The target is the ribonuclease P protein component from Eubacteriales.

Target sequence: MERLKKNYQYQYVYKNGVSASDKYFTVIAAKSGGGPRFGFSVSKKYGKAVARNRLRRRLKECCRLLSPCIRAGFAFVVIPHAPAEDFSEIKKSLTALFKRHKAWIGEECES

Starting nanobody, numbered sequentially along the chain: QVQLVESGGGLVQAGGSLRLSCAASGATYDVPSMTWFRQAPGKEREFVAAVNTILGTTTYLPSVKGRFTISRDNAKNTVYLQMSSLKPEDTAVYYCGGSRRFGIGPRVEQDYWGQGTQVTVSS

Predicted starting complex, target first:
């Protein structure tokens, strides 16, 4: 799974991206060359550093699982804004949001 | 669908203050970029201020910076424009725009528009 690592990569997605949101997350998608890339932005308002790092790890795990089902040509930033404790809820939510961005690869990933 | 409704316009003397409100309803999660524009008679619509409701970042038309403040109350899905030190040249219909674009600024396309609220500043 490719990651956004530098601030300028996040700023590119913020400037050029379109958002899709639900109760738990906002996913920003911008067209970008290469394989799908993922960034995670967890606000300090979400909690203390330990809690934010745990959430980042869970989101990374979920996007790693979903990454084979997401088309190339996009960079994404995932922004949580409400608690989602169940991994299956996180997966369901993010799947729906990637589909709303028309970034989902079709039938072999339909589950 | 998102509906935007402006309120708070009116007549005020130069040097006065007004607070405009833009109440959003519907699928408001999909509209992170909220912008105030204004249009005076015979002039083109002009960017005034924008806020990204997720990041809290703002940007302003230079001529209003320091006099106008844009803010959002997330619990009420309402964006405010606090206007102070009003001048006759601030007279216009003020429009609230909402965008699915995450970026903010004068060139960001708006997907939703309110009907506008009149602000008149007398000398």
């Amino acid at each position: 799974m490719e990651r956004l690592k530098k601030n300028y990569q996040y700023q590119y997605v913020y400037k050029n991206g379109v958002s899709a949101s639900d109760k738990y997350f906002t996913v920003i998608a911008a067209k970008s060359g290469g394989g799908p890339r993922f960034g995670f932005s967890v606000s300090k308002k979400y909690g203390k550093a330990v809690a934010r790092n745990r959430l980042r790890r869970r989101l990374k795990e979920c996007c790693r699982l979903l990454s084979p089902c997401i088309r190339a040509g996009f960079a994404f930033v995932v922004i949580p804004h409400a608690p989602a404790e169940d991994f299956s809820e996180i997966k369901k939510s993010l799947t729906a949001l990637f589909k709303r961005h028309k970034a989902w690869i079709g039938e072999e990933c339909e589950s | 669908q998102v509906q935007l409704v402006e309120s708070g316009g009116g007549l005020v003397q130069a040097g006065g203050s007004l607070r405009l409100s833009c109440a959003a309803s519907g699928a408001t999660y999909d509209v992170p970029s909220m912008t105030w524009f204004r249009q005076a008679p015979g002039k083109e619509r002009e960017f005034v201020a924008a806020v990204n409701t997720i990041l809290g970042t703002t940007t302003y038309l230079p001529s209003v910076k320091g006099r106008f403040t844009i803010s959002r109350d997330n619990a009420k899905n309402t964006v405010y424009l606090q206007m102070s030190s009003l001048k006759p040249e601030d007279t216009a219909v003020y429009y609230c725009g909402g965008s699915r674009r995450f970026g903010i600024g004068p060139r960001v396309e708006q997907d939703y528009w309110g009907q506008g609220t009149q602000v008149t500043v007398s000398s």

All structures and binding outcomes here come from computation, and none has been measured.

## Variant 1: positions 30 and 54

With Asp30Glu and Ile54His, the nanobody is predicted to bind much more weakly than the starting design. Originally, Asp30 in CDR1 hydrogen-bonds to the target's Ser21 backbone and forms a salt bridge with target Arg100, while Ile54 in CDR2 rests against target Thr26 and Ile79. The variant cannot be placed reliably on the target, and either replacement could be responsible.

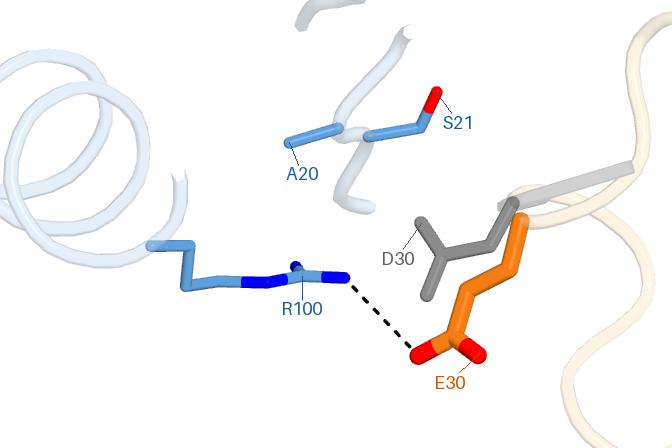
Asp30Glu, with the old side chain gray, the new one orange, and target Ala20, Ser21 and Arg100 blue. These views use one predicted model apiece and draw its polar contacts as dashes; the text goes by what most predictions agree on, which may be fewer bonds.

## Variant 2: positions 29 and 55

Tyr29Asn with Leu55Pro is expected to give a far weaker binder than the start. Tyr29 lies against target Ser21 and His81, and Leu55 against target Tyr14. No dependable binding mode emerges after the change, perhaps because nonpolar surface is lost or proline distorts CDR2.

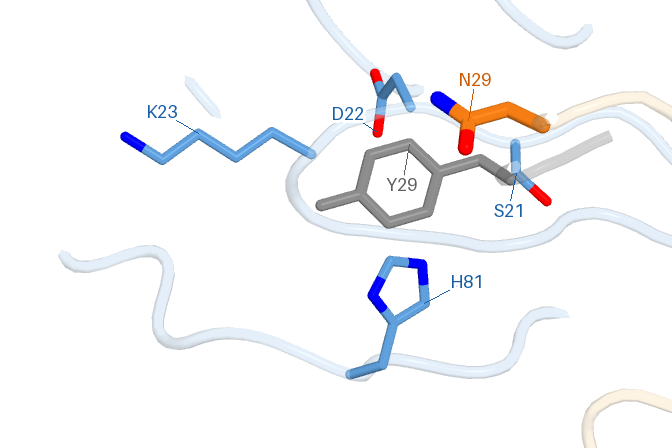
Tyr29Asn beside target Ser21, Asp22, Lys23 and His81.

## Variant 3: positions 29 and 55

The Tyr29Ile and Leu55Phe variant is predicted to bind more tightly, becoming the best design so far. Ile29 keeps the backbone hydrogen bond to target Ser21 and trades contact with His81 for Asp22. Phe55 retains target Tyr14 and also reaches Ile79. Fuller coverage of that hydrophobic patch may explain the gain, which comes despite a lost hydrogen bond from the binder's Arg100 backbone to target Ser19.

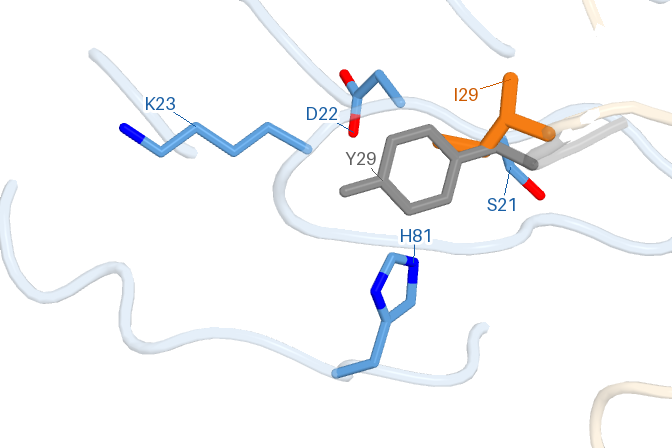
Tyr29Ile near target Ser21, Asp22, Lys23 and His81.

## Variant 4: positions 54 and 102

Adding Ile54Gln and Phe102Ser makes for a much weaker predicted binder. In the best design so far, Ile54 touches target Thr26, while Phe102 in CDR3 nestles against target Tyr14, Ile28 and Ile79 and pairs its backbone with Gly17. Polar replacements probably suit this largely greasy surface poorly, though no trustworthy complex is available to inspect.

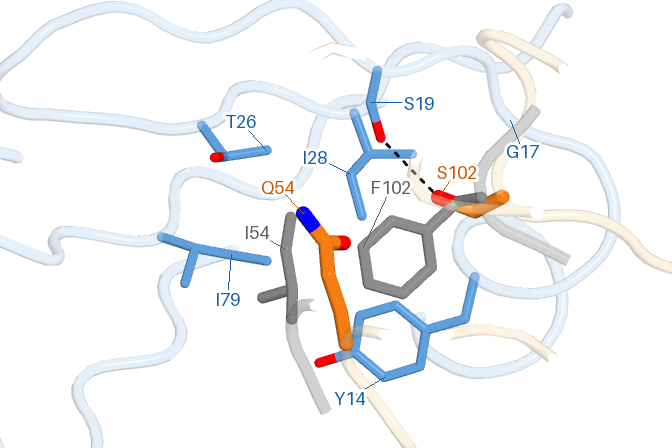
Phe102Ser and Ile54Gln with target Tyr14, Thr26, Ile28 and Ile79.

## Variant 5: positions 55 and 102

With Phe55Met and Phe102Leu, the design is predicted to bind far more weakly, and its placement is uncertain. Both original rings contact target Tyr14 and Ile79. The replacements are still nonpolar, which suggests that ring shape or size matters at one or both positions.

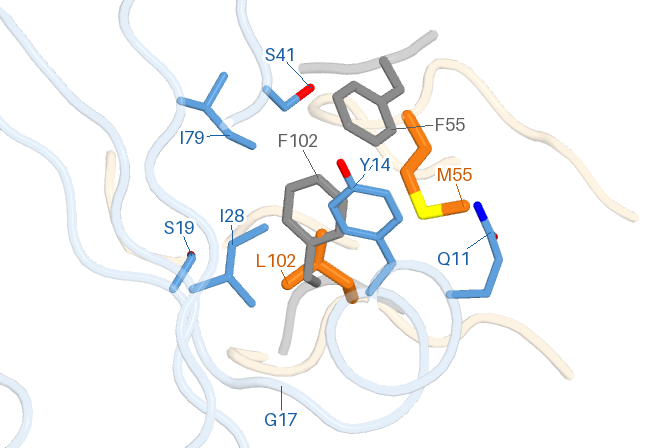
Phe102Leu and Phe55Met around target Tyr14, Ile28 and Ile79.

## Variant 6: positions 30 and 100

Asp30Ile and Arg100Leu yield what is expected to be a stronger binder, and both are carried forward. Ile30 gives up the aspartate's salt bridge and hydrogen bond to sit against target Ser21 and His81, while Ile29 stops leaning on Ser21. Leu100 keeps the backbone pairing with target Ser19 and regains the hydrogen bond to its side chain. Exposed salt bridges often contribute little because water competes for the charges, so nonpolar contact may be worth more here.

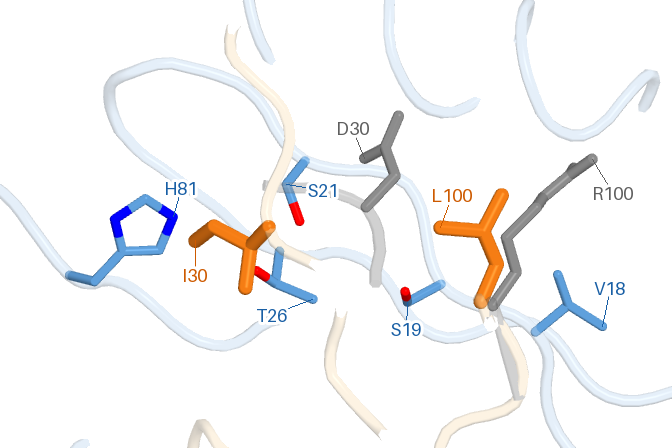
Asp30Ile and Arg100Leu near target Ser19, Ser21 and His81, with the old binder overlaid on the new pose.

## Variant 7: positions 30 and 55

After the reversions Ile30Asp and Phe55Leu, the nanobody is predicted to bind much more weakly than variant 6. Asp30 recovers its hydrogen bond and its salt bridge to target Arg100, but the packing against Ser21 and His81 goes. Leu55 touches target Tyr14 without reaching Ile79. The restored polar contacts apparently cannot repay the lost packing.

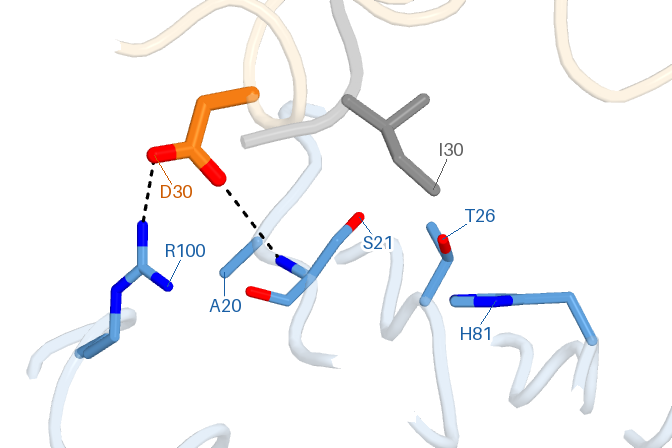
Ile30Asp with target Ser21, His81 and Arg100.

## Variant 8: positions 30 and 102

Ile30Asp plus Phe102Tyr is expected to produce a far weaker binder, with no reliable docked arrangement. The aspartate removes the isoleucine that covers target Ser21 and His81, and the tyrosine adds a hydroxyl to the ring facing target Tyr14, Ile28 and Ile79. Either could be costly.

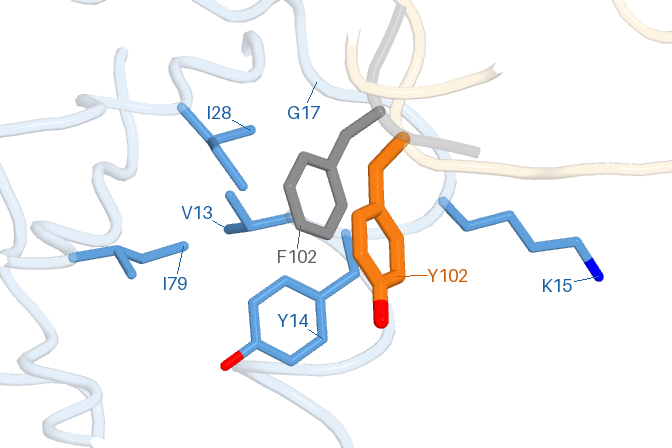
Phe102Tyr among target Tyr14, Gly17, Ile28 and Ile79.

## Variant 9: positions 101 and 103

With Arg101Lys and Gly103Arg, the design is predicted to bind about as tightly as variant 6, which stays the best design so far. Lys101, like the arginine, only grazes target Gly17 and Val18. Arg103 preserves the backbone pairing with target Tyr14, and also lies along Lys15 and hydrogen-bonds to its backbone. These extra contacts bring no evident gain, possibly because ordering a flexible side chain near a like charge has a cost.

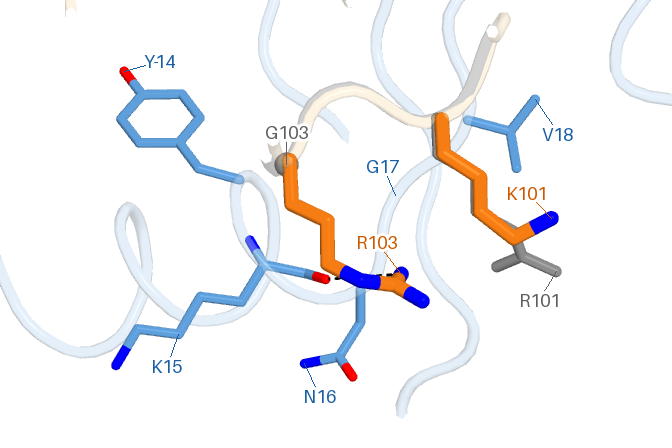
Gly103Arg and Arg101Lys along target Tyr14 to Val18.

## Variant 10: positions 55 and 102

Phe55Trp and Phe102Tyr together give a much weaker predicted binder whose position on the target is unresolved. The two phenylalanines share target Tyr14 and Ile79, so larger, more polar rings might crowd that patch. Being aromatic is apparently not enough.

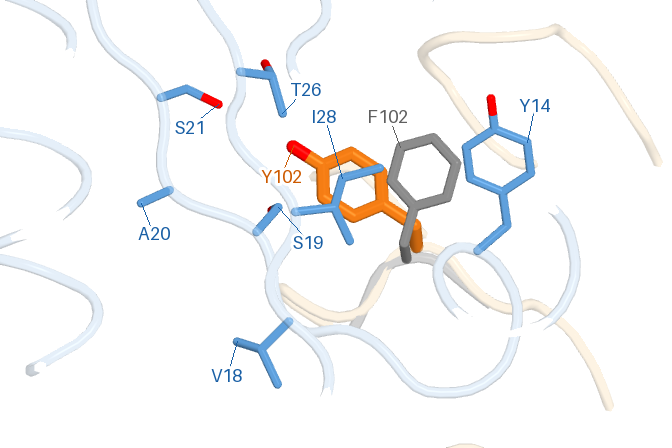
Phe102Tyr near target Tyr14 and Ile28, with the variant overlaid on the earlier design's pose.

## Variant 11: positions 55 and 100

The Phe55Leu and Leu100Thr variant is predicted to bind far more weakly. Thr100 keeps leucine's hydrogen bonds to target Ser19, whereas Leu55 again holds target Tyr14 but loses Ile79. The parallel with variant 7 points toward position 55, although threonine may contribute.

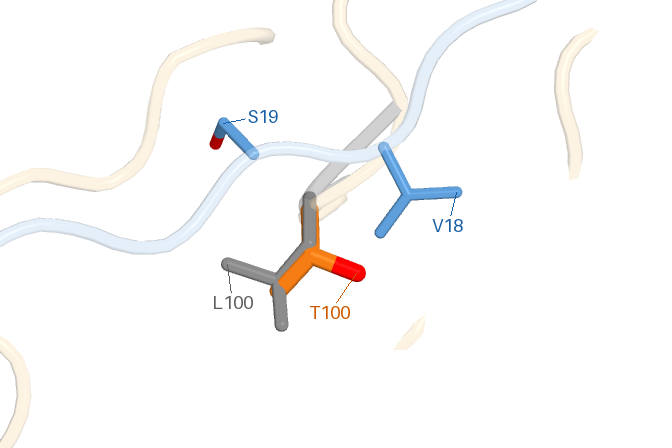
Leu100Thr next to target Val18 and Ser19.

## Variant 12: positions 100 and 102

Combining Leu100Thr with Phe102Ile is expected to make a much weaker binder. Unlike variant 11, which also has Thr100, this one yields no credible complex. That casts suspicion on Ile102, whose branched side chain may not fit against target Tyr14, Ile28 and Ile79 as a flat ring does.

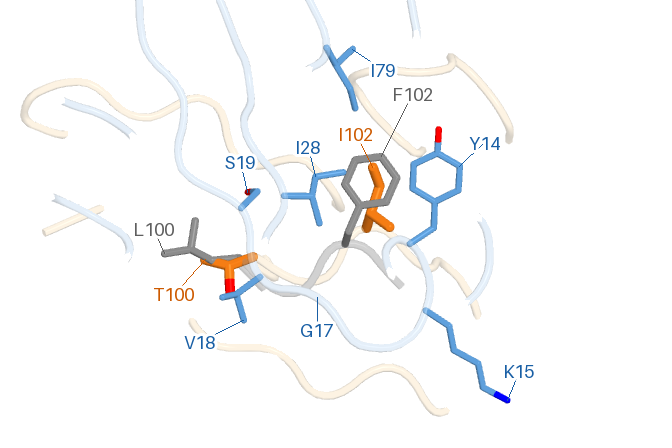
Phe102Ile and Leu100Thr with target Tyr14, Ser19, Ile28 and Ile79.

## Variant 13: positions 101 and 102

With Arg101Lys and Phe102Tyr, the nanobody is predicted to bind much more weakly and has no well-defined placement. Arg101 merely brushes target Asn16 to Val18, and lysine there is tolerated in variant 9. Tyrosine is therefore the likelier cause, perhaps because its hydroxyl lacks a partner near target Ile28 and Ile79.

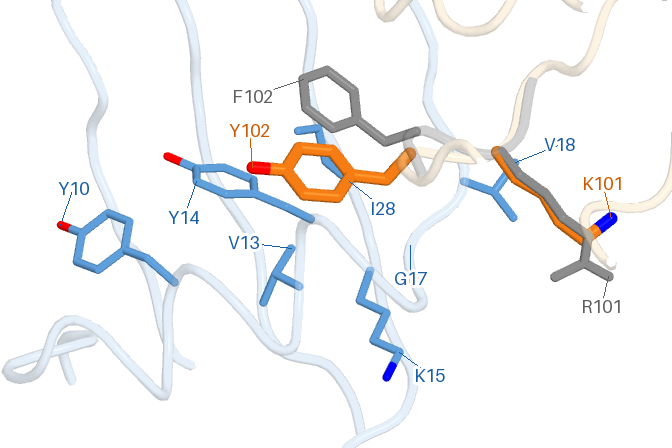
Phe102Tyr and Arg101Lys near target Tyr14, Val18 and Ile28, with the variant superposed on the earlier design's pose.

## Variant 14: positions 29 and 101

Ile29Thr and Arg101Tyr are expected to make a stronger binder than variant 6, and both are kept. Ile29 has no consistent target contact by this stage, whereas Thr29 hydrogen-bonds to the target's Ser21 backbone and Arg100. Tyr101 settles onto target Val18, which arginine only skims. Both loosely engaged positions gain partners, so either may supply the improvement.

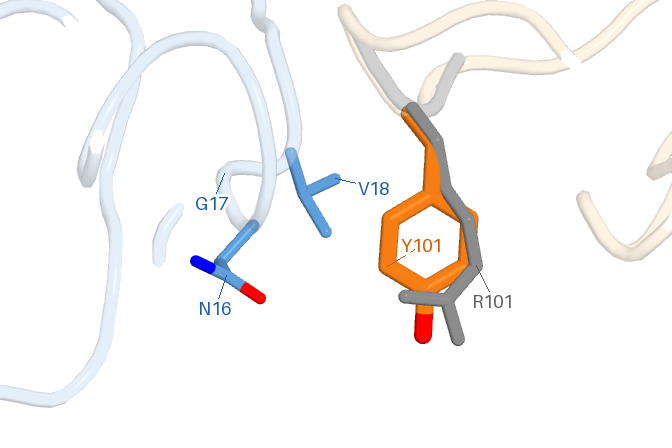
Arg101Tyr beside target Asn16, Gly17 and Val18.

## Variant 15: positions 28 and 102

Carrying Thr28Ile and Phe102Tyr, the design is predicted to bind far more weakly than variant 14. Thr28 has only glancing contact with target Ser21 and Arg100, while Phe102 sits on the hydrophobic patch. As with every earlier Tyr102 variant, no convincing complex emerges, again implicating the hydroxyl.

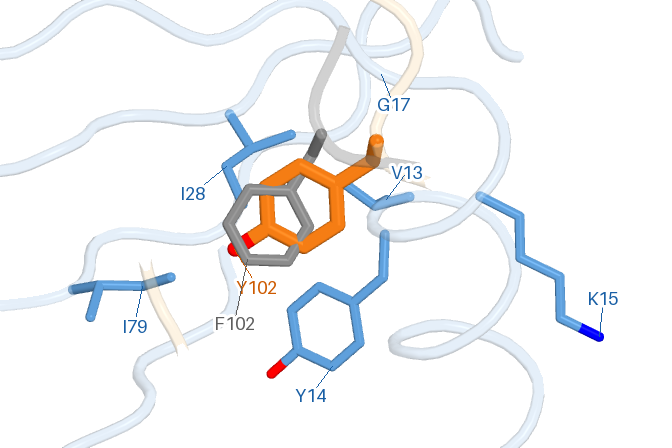
Phe102Tyr with target Tyr14, Gly17, Ile28 and Ile79.

## Variant 16: positions 29 and 100

The reversions Thr29Tyr and Leu100Arg are expected to give a weaker binder. Tyr29 rests on target Ser21 without threonine's hydrogen bonds, and neighbouring Ile30 loses its contacts with target Ser21 and His81. The binder's Arg100 keeps the backbone pairing with target Ser19 but drops the bond to its side chain. The bulky tyrosine may be displacing CDR1.

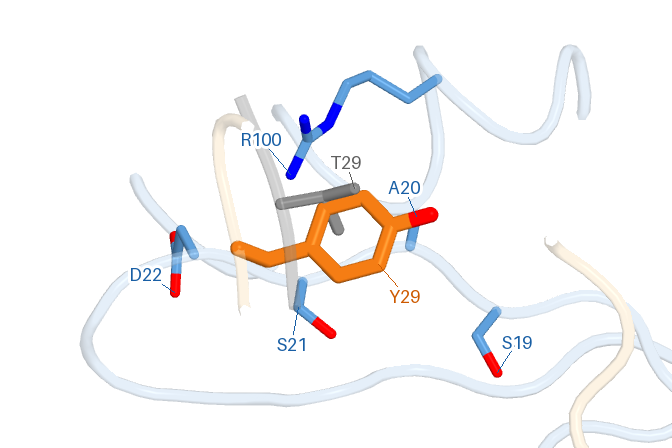
Thr29Tyr near target Ser19, Ser21 and Arg100.

## What the predictions favor

The best design overall is variant 14, predicted to bind much more tightly than the start. It carries Tyr29Thr, Asp30Ile, Leu55Phe, Arg100Leu and Arg101Tyr.

Final sequence: QVQLVESGGGLVQAGGSLRLSCAASGATTIVPSMTWFRQAPGKEREFVAAVNTIFGTTTYLPSVKGRFTISRDNAKNTVYLQMSSLKPEDTAVYYCGGSLYFGIGPRVEQDYWGQGTQVTVSS

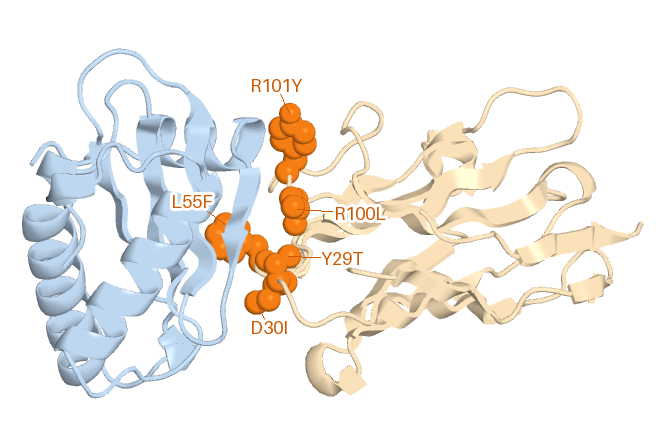
The final complex, with the target pale blue, the binder pale orange, and side chains that differ from the start as orange spheres.

Replacements always come in pairs here, so single-position preferences are inferences. The predictions chiefly favor snug hydrophobic coverage: Phe102 on target Tyr14, Ile28 and Ile79, Phe55 on target Tyr14 and Ile79, and Ile54 on target Thr26, Ile79 and His81.

In CDR3, they favor backbone hydrogen bonds from positions 100, 102 and 103 to target Ser19, Gly17 and Tyr14, with leucine at 100 and a tyrosine at 101 covering target Val18. In CDR1, they favor a small polar residue at 29 to engage target Ser21 and Arg100, beside a nonpolar one at 30 against target Ser21 and His81.

They argue against shrinking Phe55, against trading packing for a salt bridge at position 30, and most consistently against replacing Phe102, even with tyrosine.